The target is 2-C-methyl-D-erythritol 2,4-cyclodiphosphate synthase from Chlamydiota, an enzyme of isoprenoid precursor synthesis.

Target sequence: MTIRTGIGQDSHRFVSEESSKTCILGGVIFDNAPGMLANSDGDVVLHAICNAISSVTGIRILGTIADELLEKDGITDSSVYLHKAIETLGDKKINHVAITIEAKKPIIGKRLDDMRAKIAEIMDIDITSVGITATSGEGLTACGRGEGIQVFAIITTNQ

The starting design is a helical minibinder of 65 residues: QDDLDEFLSYFSEQDLEDARAEMNRYRKKEGEPLLDDDEEFYRVLYEFHLRYFGPEGLERYLRRR

Co-folded model of the target and the binder:
């Protein structure tokens, strides 16, 4: 049994107040915050998980396959990018996905279990294998002060 | 047409505008005609999703959105 661990990060600024872009995080819609400034749907949580998988596989999804899906096929949905990342794992099994979110807004706590369930559904893993924490970091960073959202994700796999 | 209208109902105006902009950036780089006409853009977007997911796959995907 070989265990591999990957870490991924992503961050996005919020869109301007004139934008009607939906805030979607971990596949869950938040109607109490602006969306993320991104070419895709801006799901920074799913993006961080994609990057964590790339850290295990050495295969880039964001910046490569995701860009092609967006530019050639018009697919803006980050869950599709995450499905592509999961395909690159081959026969590796996902043991756990650990996620931490730094943001002032939206307030995530009441939606944490919804996000865990949605991520588990997208990744086809048990909800107990998805862990999420969130903090404003006491406003010590730009993201903690409300300029955007930063996410780190850790994935553990075995083969 | 009813299938196209149903497909489009799953996307916000911003989603559609973002997709058009990114597809046109690519098409401009490749020397292909831009998707400036709304009806043409919507049809192409639908056809490309259908090509990517297949008919049953697209139905499952849209229900999940």
């Amino acid at each position: 049994m070989t265990i591999r661990t990957g870490i991924g990060q992503d961050s996005h600024r919020f869109v301007s107040e004139e934008s009607s872009k939906t805030c979607i995080l971990g596949g869950v819609i938040f109607d109490n915050a602006p969306g993320m400034l991104a070419n895709s749907d801006g799901d920074v949580v799913l993006h961080a998980i994609c990057n964590a998988i790339s850290s295990v596989t050495g295969i880039r999804i964001l910046g490569t396959i995701a860009d092609e899906l967006l530019e050639k096929d018009g697919i803006t949905d980050s869950s599709v990018y995450l499905h592509k990342a999961i395909e690159t794992l081959g026969d590796k099994k996902i043991n756990h996905v650990a996620i931490t979110i730094e943001a002032k807004k939206p307030i995530i706590g009441k939606r944490l279990d919804d996000m865990r369930a949605k991520i588990a559904e997208i990744m086809d893993i048990d909800i107990t294998s998805v862990g999420i924490t969130a903090t404003s970091g006491e406003g010590l960073t730009a993201c903690g002060r409300g300029e955007g959202i930063q996410v780190f994700a850790i994935i553990t796999t075995n083969q | 047409q009813d299938d196209l209208d149903e497909f489009l109902s799953y996307f916000s105006e911003q989603d559609l505008e973002d997709a058009r902009a990114e597809m046109n950036r690519y098409r401009k780089k490749e020397g292909e005609p831009l998707l400036d006409d709304d009806e043409e853009f919507y049809r192409v977007l639908y056809e490309f999703h259908l090509r990517y997911f297949g008919p049953e796959g697209l139905e499952r995907y849209l229900r999940r959105r």

The site centres on a charged helical stretch of the target, D67 to D73, and the following loop, G74 to D77. Around these lie target K21, N39, V80, K84 and K118. All structures and binding outcomes here are predictions, with no experimental measurement behind them. Each design is compared with the reference, the best design so far, and mutations always belong to the binder.

The first design carries R64Y in helix 4, where arginine makes a backbone hydrogen bond to target K118. The thing to know about R64Y is that it greatly weakens the predicted interaction. No reliable bound arrangement emerges, and a backbone bond alone does not explain why the side chain matters.

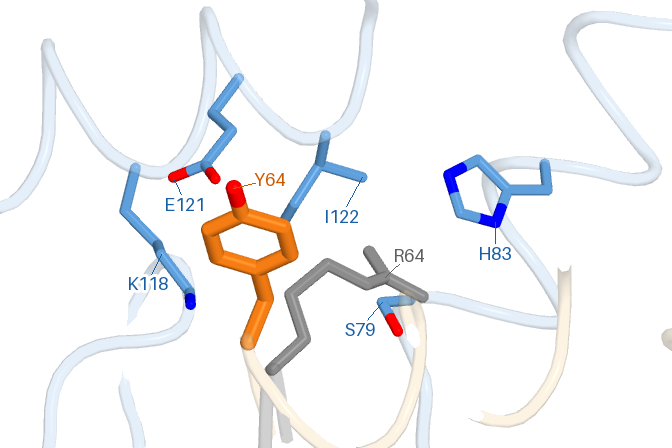
R64Y near target K118 and E121, with the old side chain gray, the new one orange and target residues blue. These views use one predicted model apiece and draw its polar contacts as dashes; a bond that most other predictions lack is treated as absent in the text.

H49S changes a helix 3 histidine that rests against target I75. For predicted binding, it is very harmful. The binder cannot be placed with confidence, perhaps because serine is too short to cover the isoleucine.

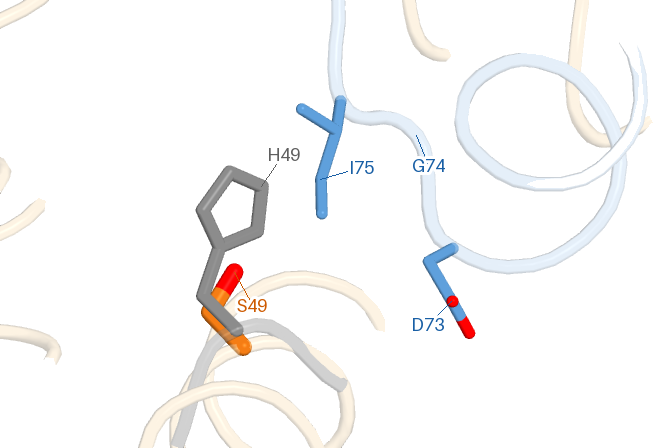
H49S, laid onto the reference pose, beside target D73, G74 and I75.

Q14G removes a helix 2 side chain that lies against target K21. What it does to modelled binding is weaken it. The complex becomes uncertain; glycine may both forfeit the contact and loosen the helix.

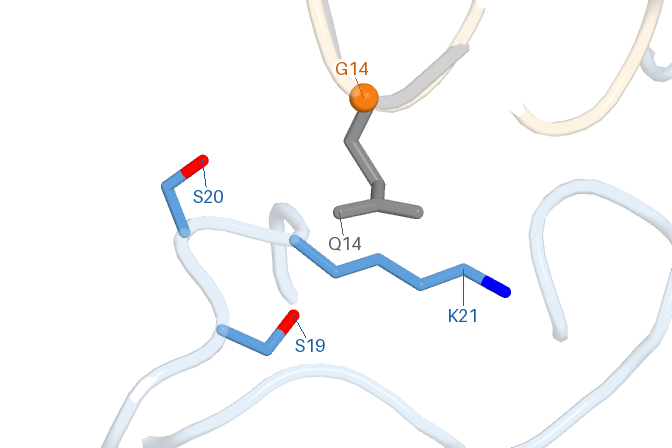
Q14G, laid onto the reference pose, near target S19, S20 and K21.

E22Q and Y52M come together. E22 touches target N39 and L70, while Y52 sits among target L69, I75, V80 and K84. Predicted affinity falls steeply, and no dependable pose remains. Losing a ring from that largely nonpolar patch is a plausible cause, though neither mutation is isolated.

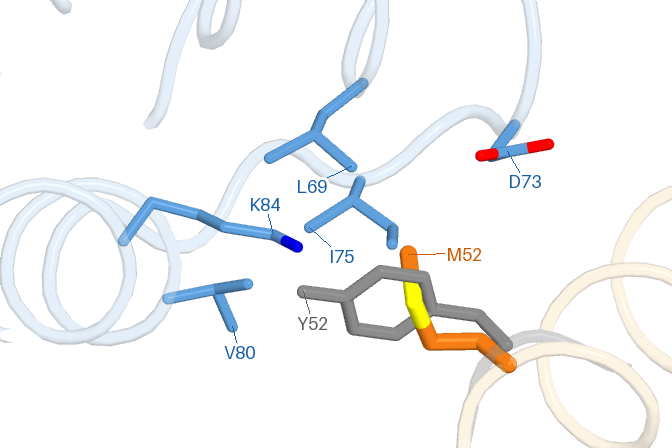
Y52M, laid onto the reference pose, among target L69, I75, V80 and K84.

Y26R and L45R replace a tyrosine lying against target E71 and K72 and a leucine against target G74. The pair greatly weakens the computed interaction and leaves the binder's placement unresolved. A charge at the leucine's position could be costly to bury, but either mutation may contribute.

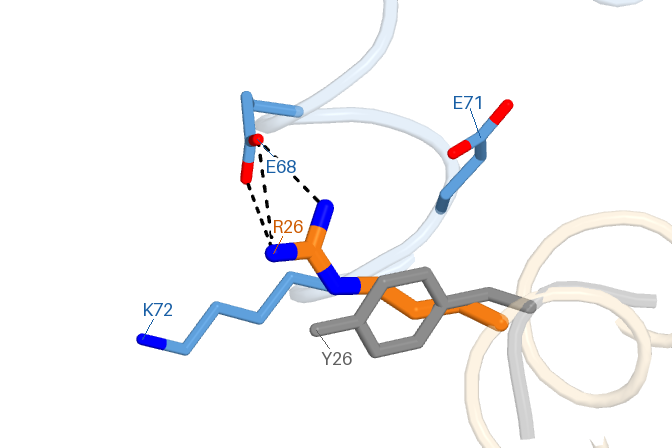
Y26R beside target E68, E71 and K72.

E22Y alters the neighbour of target N39 and L70, and F48N replaces a helix 3 ring that meets target K72 and D73. For predicted binding, the combination is about neutral. Y22 keeps its neighbours and hydrogen-bonds to target N39, while N48 bonds to the backbone of target D73. The two mutations could have opposing effects.

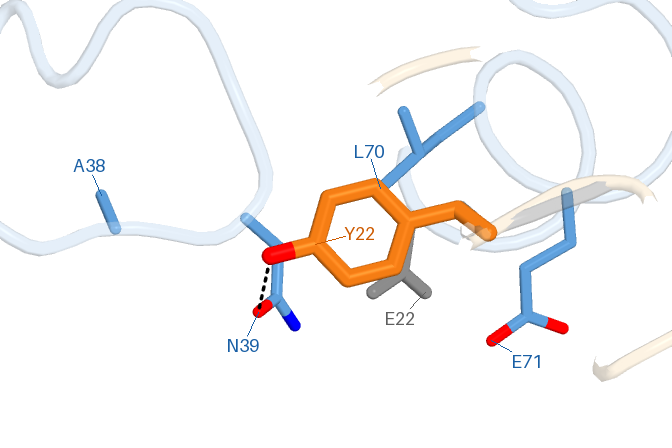
E22Y near target N39, L70 and E71.

F48N alone removes the same ring from target K72 and D73. Its effect on modelled binding is to strengthen it, and this design becomes the reference. The amide again bonds to the backbone of target D73, and probably suits this polar helix end better than a phenyl ring. By comparison, E22Y appears to cancel the gain despite its own hydrogen bond.

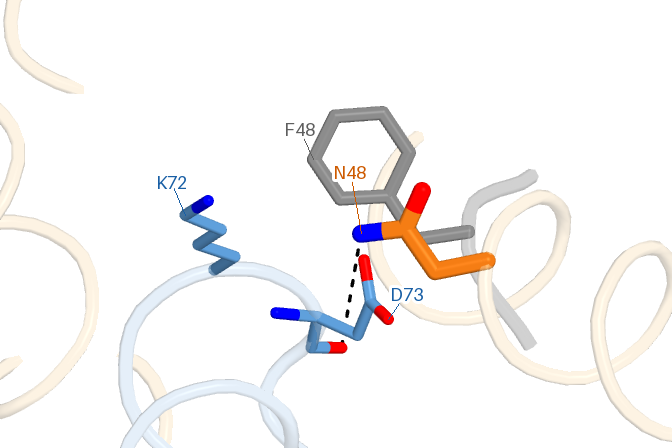
F48N beside target K72 and D73.

Q14N, M23I and Y26K all fall in helix 2. Q14 grazes target S20 and K21, M23 meets target D73 and G74, and Y26 meets target E71 and K72. Predicted affinity stays about the same. The replacements keep similar neighbours, and binder N48 adds a bond to the backbone of target K72, but the reference stands.

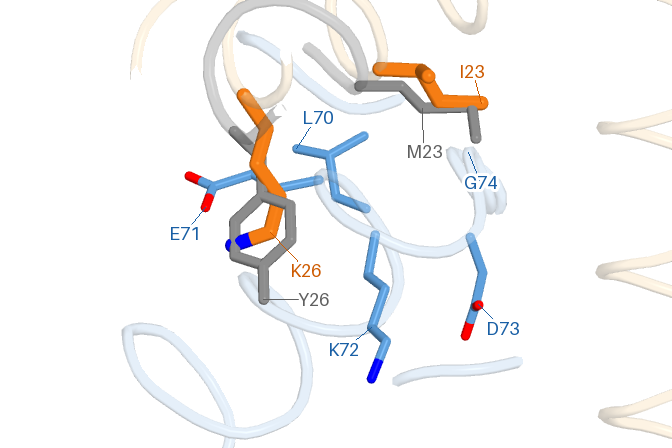
M23I and Y26K along target L70 to G74.

M23I by itself changes the methionine over target D73 and G74. The point to note is that it weakens the predicted interaction. Isoleucine touches the same residues, although its branched shape may fit less well. Q14N and Y26K together apparently offset this cost in the preceding design.

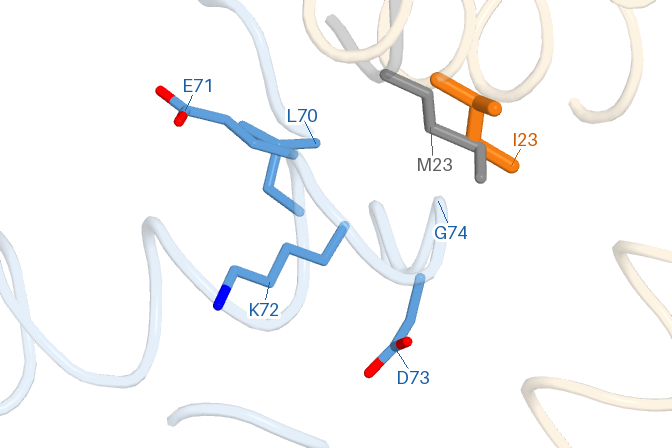
M23I near target D73 and G74.

E22D shortens a glutamate that touches target N39 and L70, close to the like charge of target E71, and N48H replaces the amide bonded to target D73. For computed binding, the pair is very harmful. No trustworthy complex results, possibly because histidine cannot reproduce the amide's geometry, though E22D may share the blame.

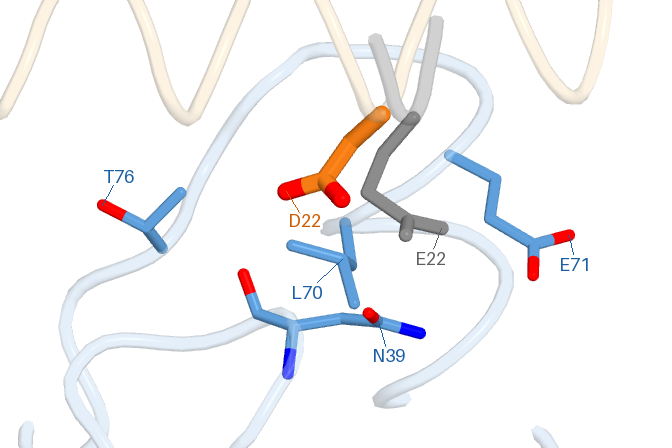
E22D near target N39, L70 and E71.

D15E lengthens a helix 2 residue with no lasting target contact. What it does to predicted binding is strengthen it greatly, and it joins the reference. E15 also stays clear of the target, but binder N48 gains a bond to the backbone of target K72, and binder Y61 meets target V80. Glutamate favors helices more than aspartate does, so the benefit may be indirect.

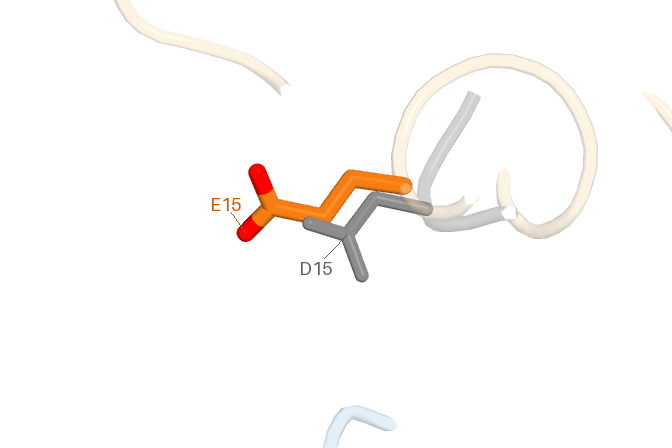
D15E, with no target residue close enough to be drawn.

Y52A removes the ring lying against target L69, I75 and V80. Predicted affinity drops sharply. Alanine only brushes the patch, which suggests that a large side chain is needed to cover it.

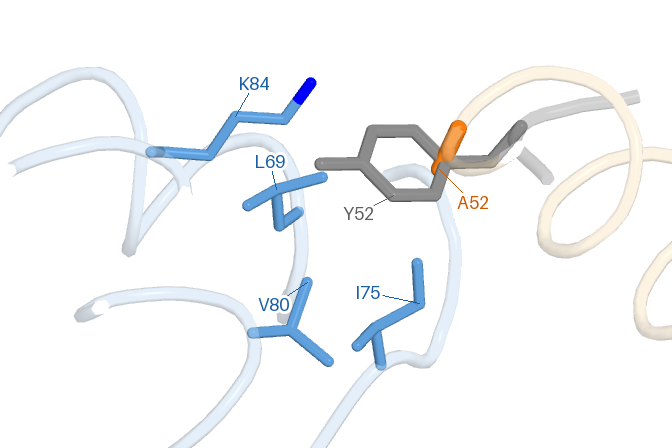
Y52A among target L69, I75, V80 and K84.

Q14E, H49L and R64T alter residues that contact, respectively, target S20 and K21, target I75, and target K118. Together they greatly weaken the modelled interaction. Yet E14 gains hydrogen bonds to target T22, and L49 and T64 keep their predecessors' contacts, so the contacts do not explain the loss.

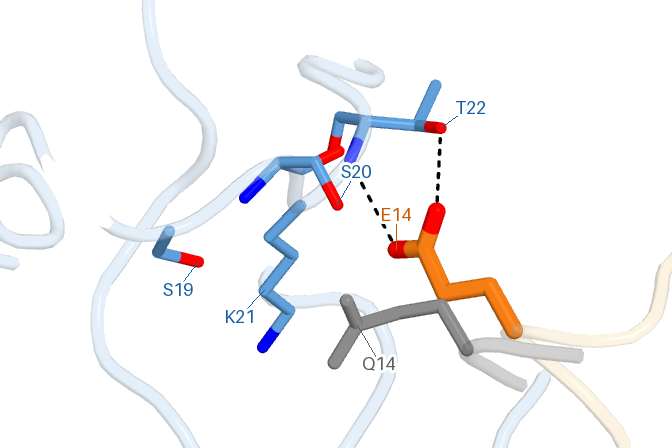
Q14E beside target S19 to T22.

F11M changes a loop residue that has no persistent contact with the target. For predicted binding, it is inconsequential, and it is not retained here. Methionine likewise stays off the interface, which probably accounts for the tolerance.

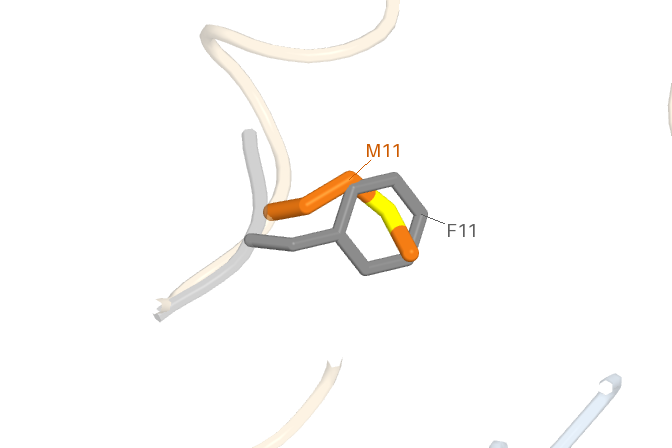
F11M, with no target residue near enough to show.

D2V changes a loop residue outside the interface, and E22G strips away the side chain touching target N39 and L70. Their effect on computed binding is to strengthen it, and both enter the reference. G22 scarcely reaches the target, but binder D18 now forms a salt bridge with target K21, and binder R25 hydrogen-bonds to target N39. Removing an acid near target E71 may relieve repulsion, although a role for D2V cannot be excluded.

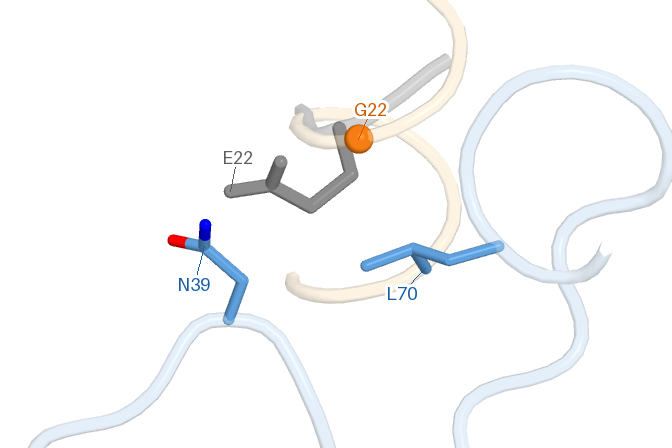
E22G near target N39 and L70.

D3S and F11M, at loop positions without stable target contacts, accompany Y26R, which replaces the ring against target E71 and K72. Predicted affinity goes up, and all three are carried forward. R26 keeps those neighbours and forms salt bridges with target E68 and E71. These plausibly outweigh the nearby positive charge of target K72, though the mutation is not isolated. The result also casts suspicion on L45R in the earlier pairing.

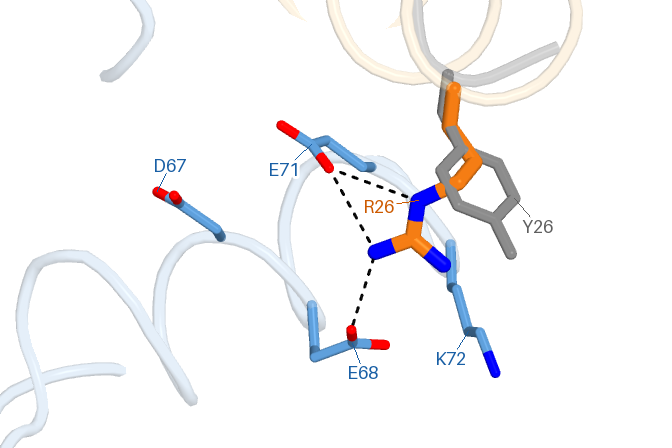
Y26R beside target D67, E68, E71 and K72.

D18T replaces the helix 2 aspartate paired with target K21. It leaves the predicted interaction much as it is, and the reference is unchanged. T18 lies against target S40 and T76, and binder R25 hydrogen-bonds to target N39, perhaps compensating for the lost salt bridge.

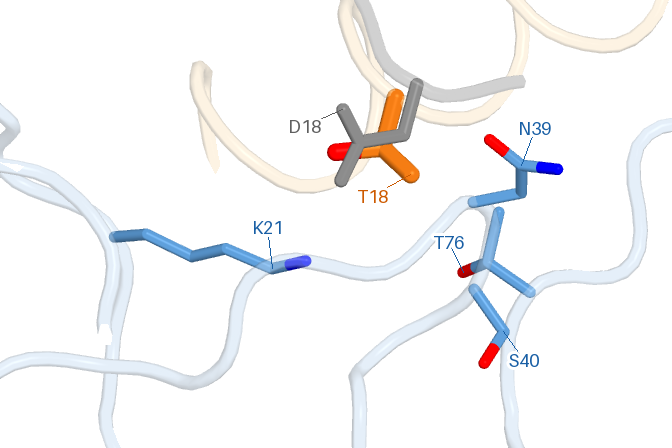
D18T among target K21, N39, S40 and T76.

M23F, N48D and Y52F change the methionine over target D73 and G74, the amide bonded to the backbone of target K72 and D73, and the tyrosine on the nonpolar patch. For modelled binding, the set is very harmful. F52 keeps its neighbours and F23 touches more of the target, but binder R26 loses its salt bridges. D48 gives up the backbone bonds and sets a negative charge beside target D73, a likely contributor.

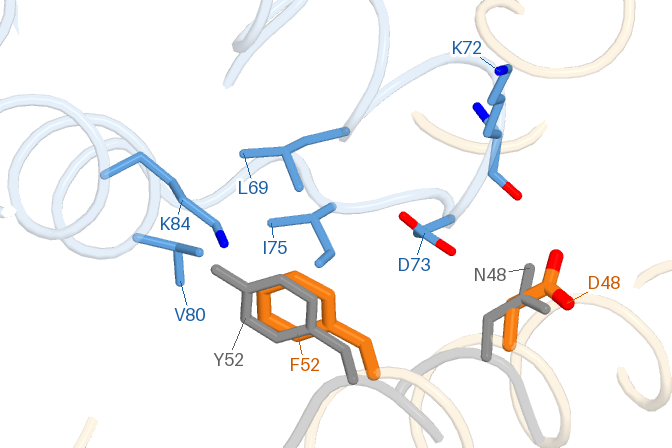
Y52F and N48D near target L69, K72, D73, I75 and V80.

A19K, G22S and H49N replace an alanine against target G74, a glycine skimming target L70 and E71, and the histidine on target I75. What they do to predicted binding is weaken it greatly. K19 hydrogen-bonds to target G74 and T76, and S22 meets target L70, but N49 hardly reaches target I75. Binder D18 loses its salt bridge and binder N48 its bond to target D73. The new bonds seem not to repay these losses, though no single mutation can be blamed.

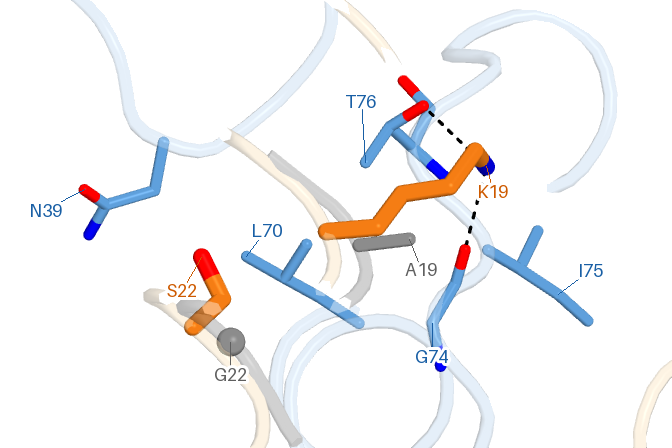
A19K and G22S near target L70, G74 and T76.

The best design overall carries D2V, D3S, F11M, D15E, E22G, Y26R and F48N. Its interface is confidently modelled, and it is predicted to bind far better than the start.

Final sequence: QVSLDEFLSYMSEQELEDARAGMNRRRKKEGEPLLDDDEEFYRVLYENHLRYFGPEGLERYLRRR

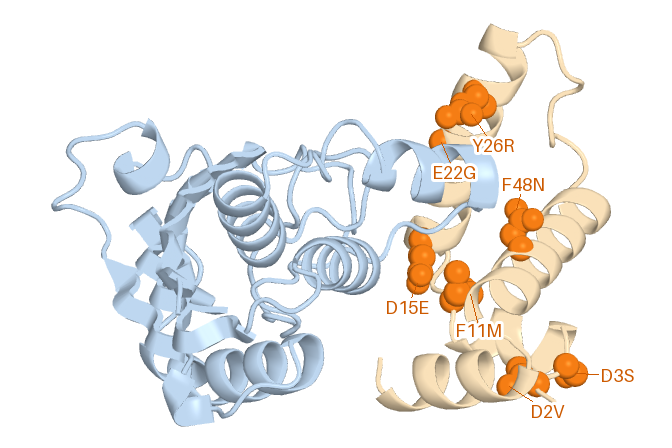
The final complex, with the target pale blue, the binder pale orange and side chains that differ from the start as orange spheres.

The predictions favor a binder that surrounds the target's helix end and adjoining loop. Binder position 52 wants a large ring over target L69, I75, V80 and K84, position 49 a histidine against target I75, and position 48 a neutral amide that donates hydrogen bonds to the backbone of target K72 and D73. Binder A19, M23 and L45 cover target G74 with nonpolar side chains, while Q14, Y61 and R64 hold the edges. Glutamate is favored over aspartate at binder position 15, even without a direct contact. On the less certain evidence of combined mutations, position 22 suits glycine, and position 26 an arginine facing target E68 and E71.

The predictions disfavor cutting back binder positions 14, 49 or 52 to very small residues, isoleucine at 23, tyrosine at 64, and probably arginine at 45 or an acid at 48. Extra hydrogen bonds at the rim are no assurance of better predicted binding, especially when the central contacts are disturbed.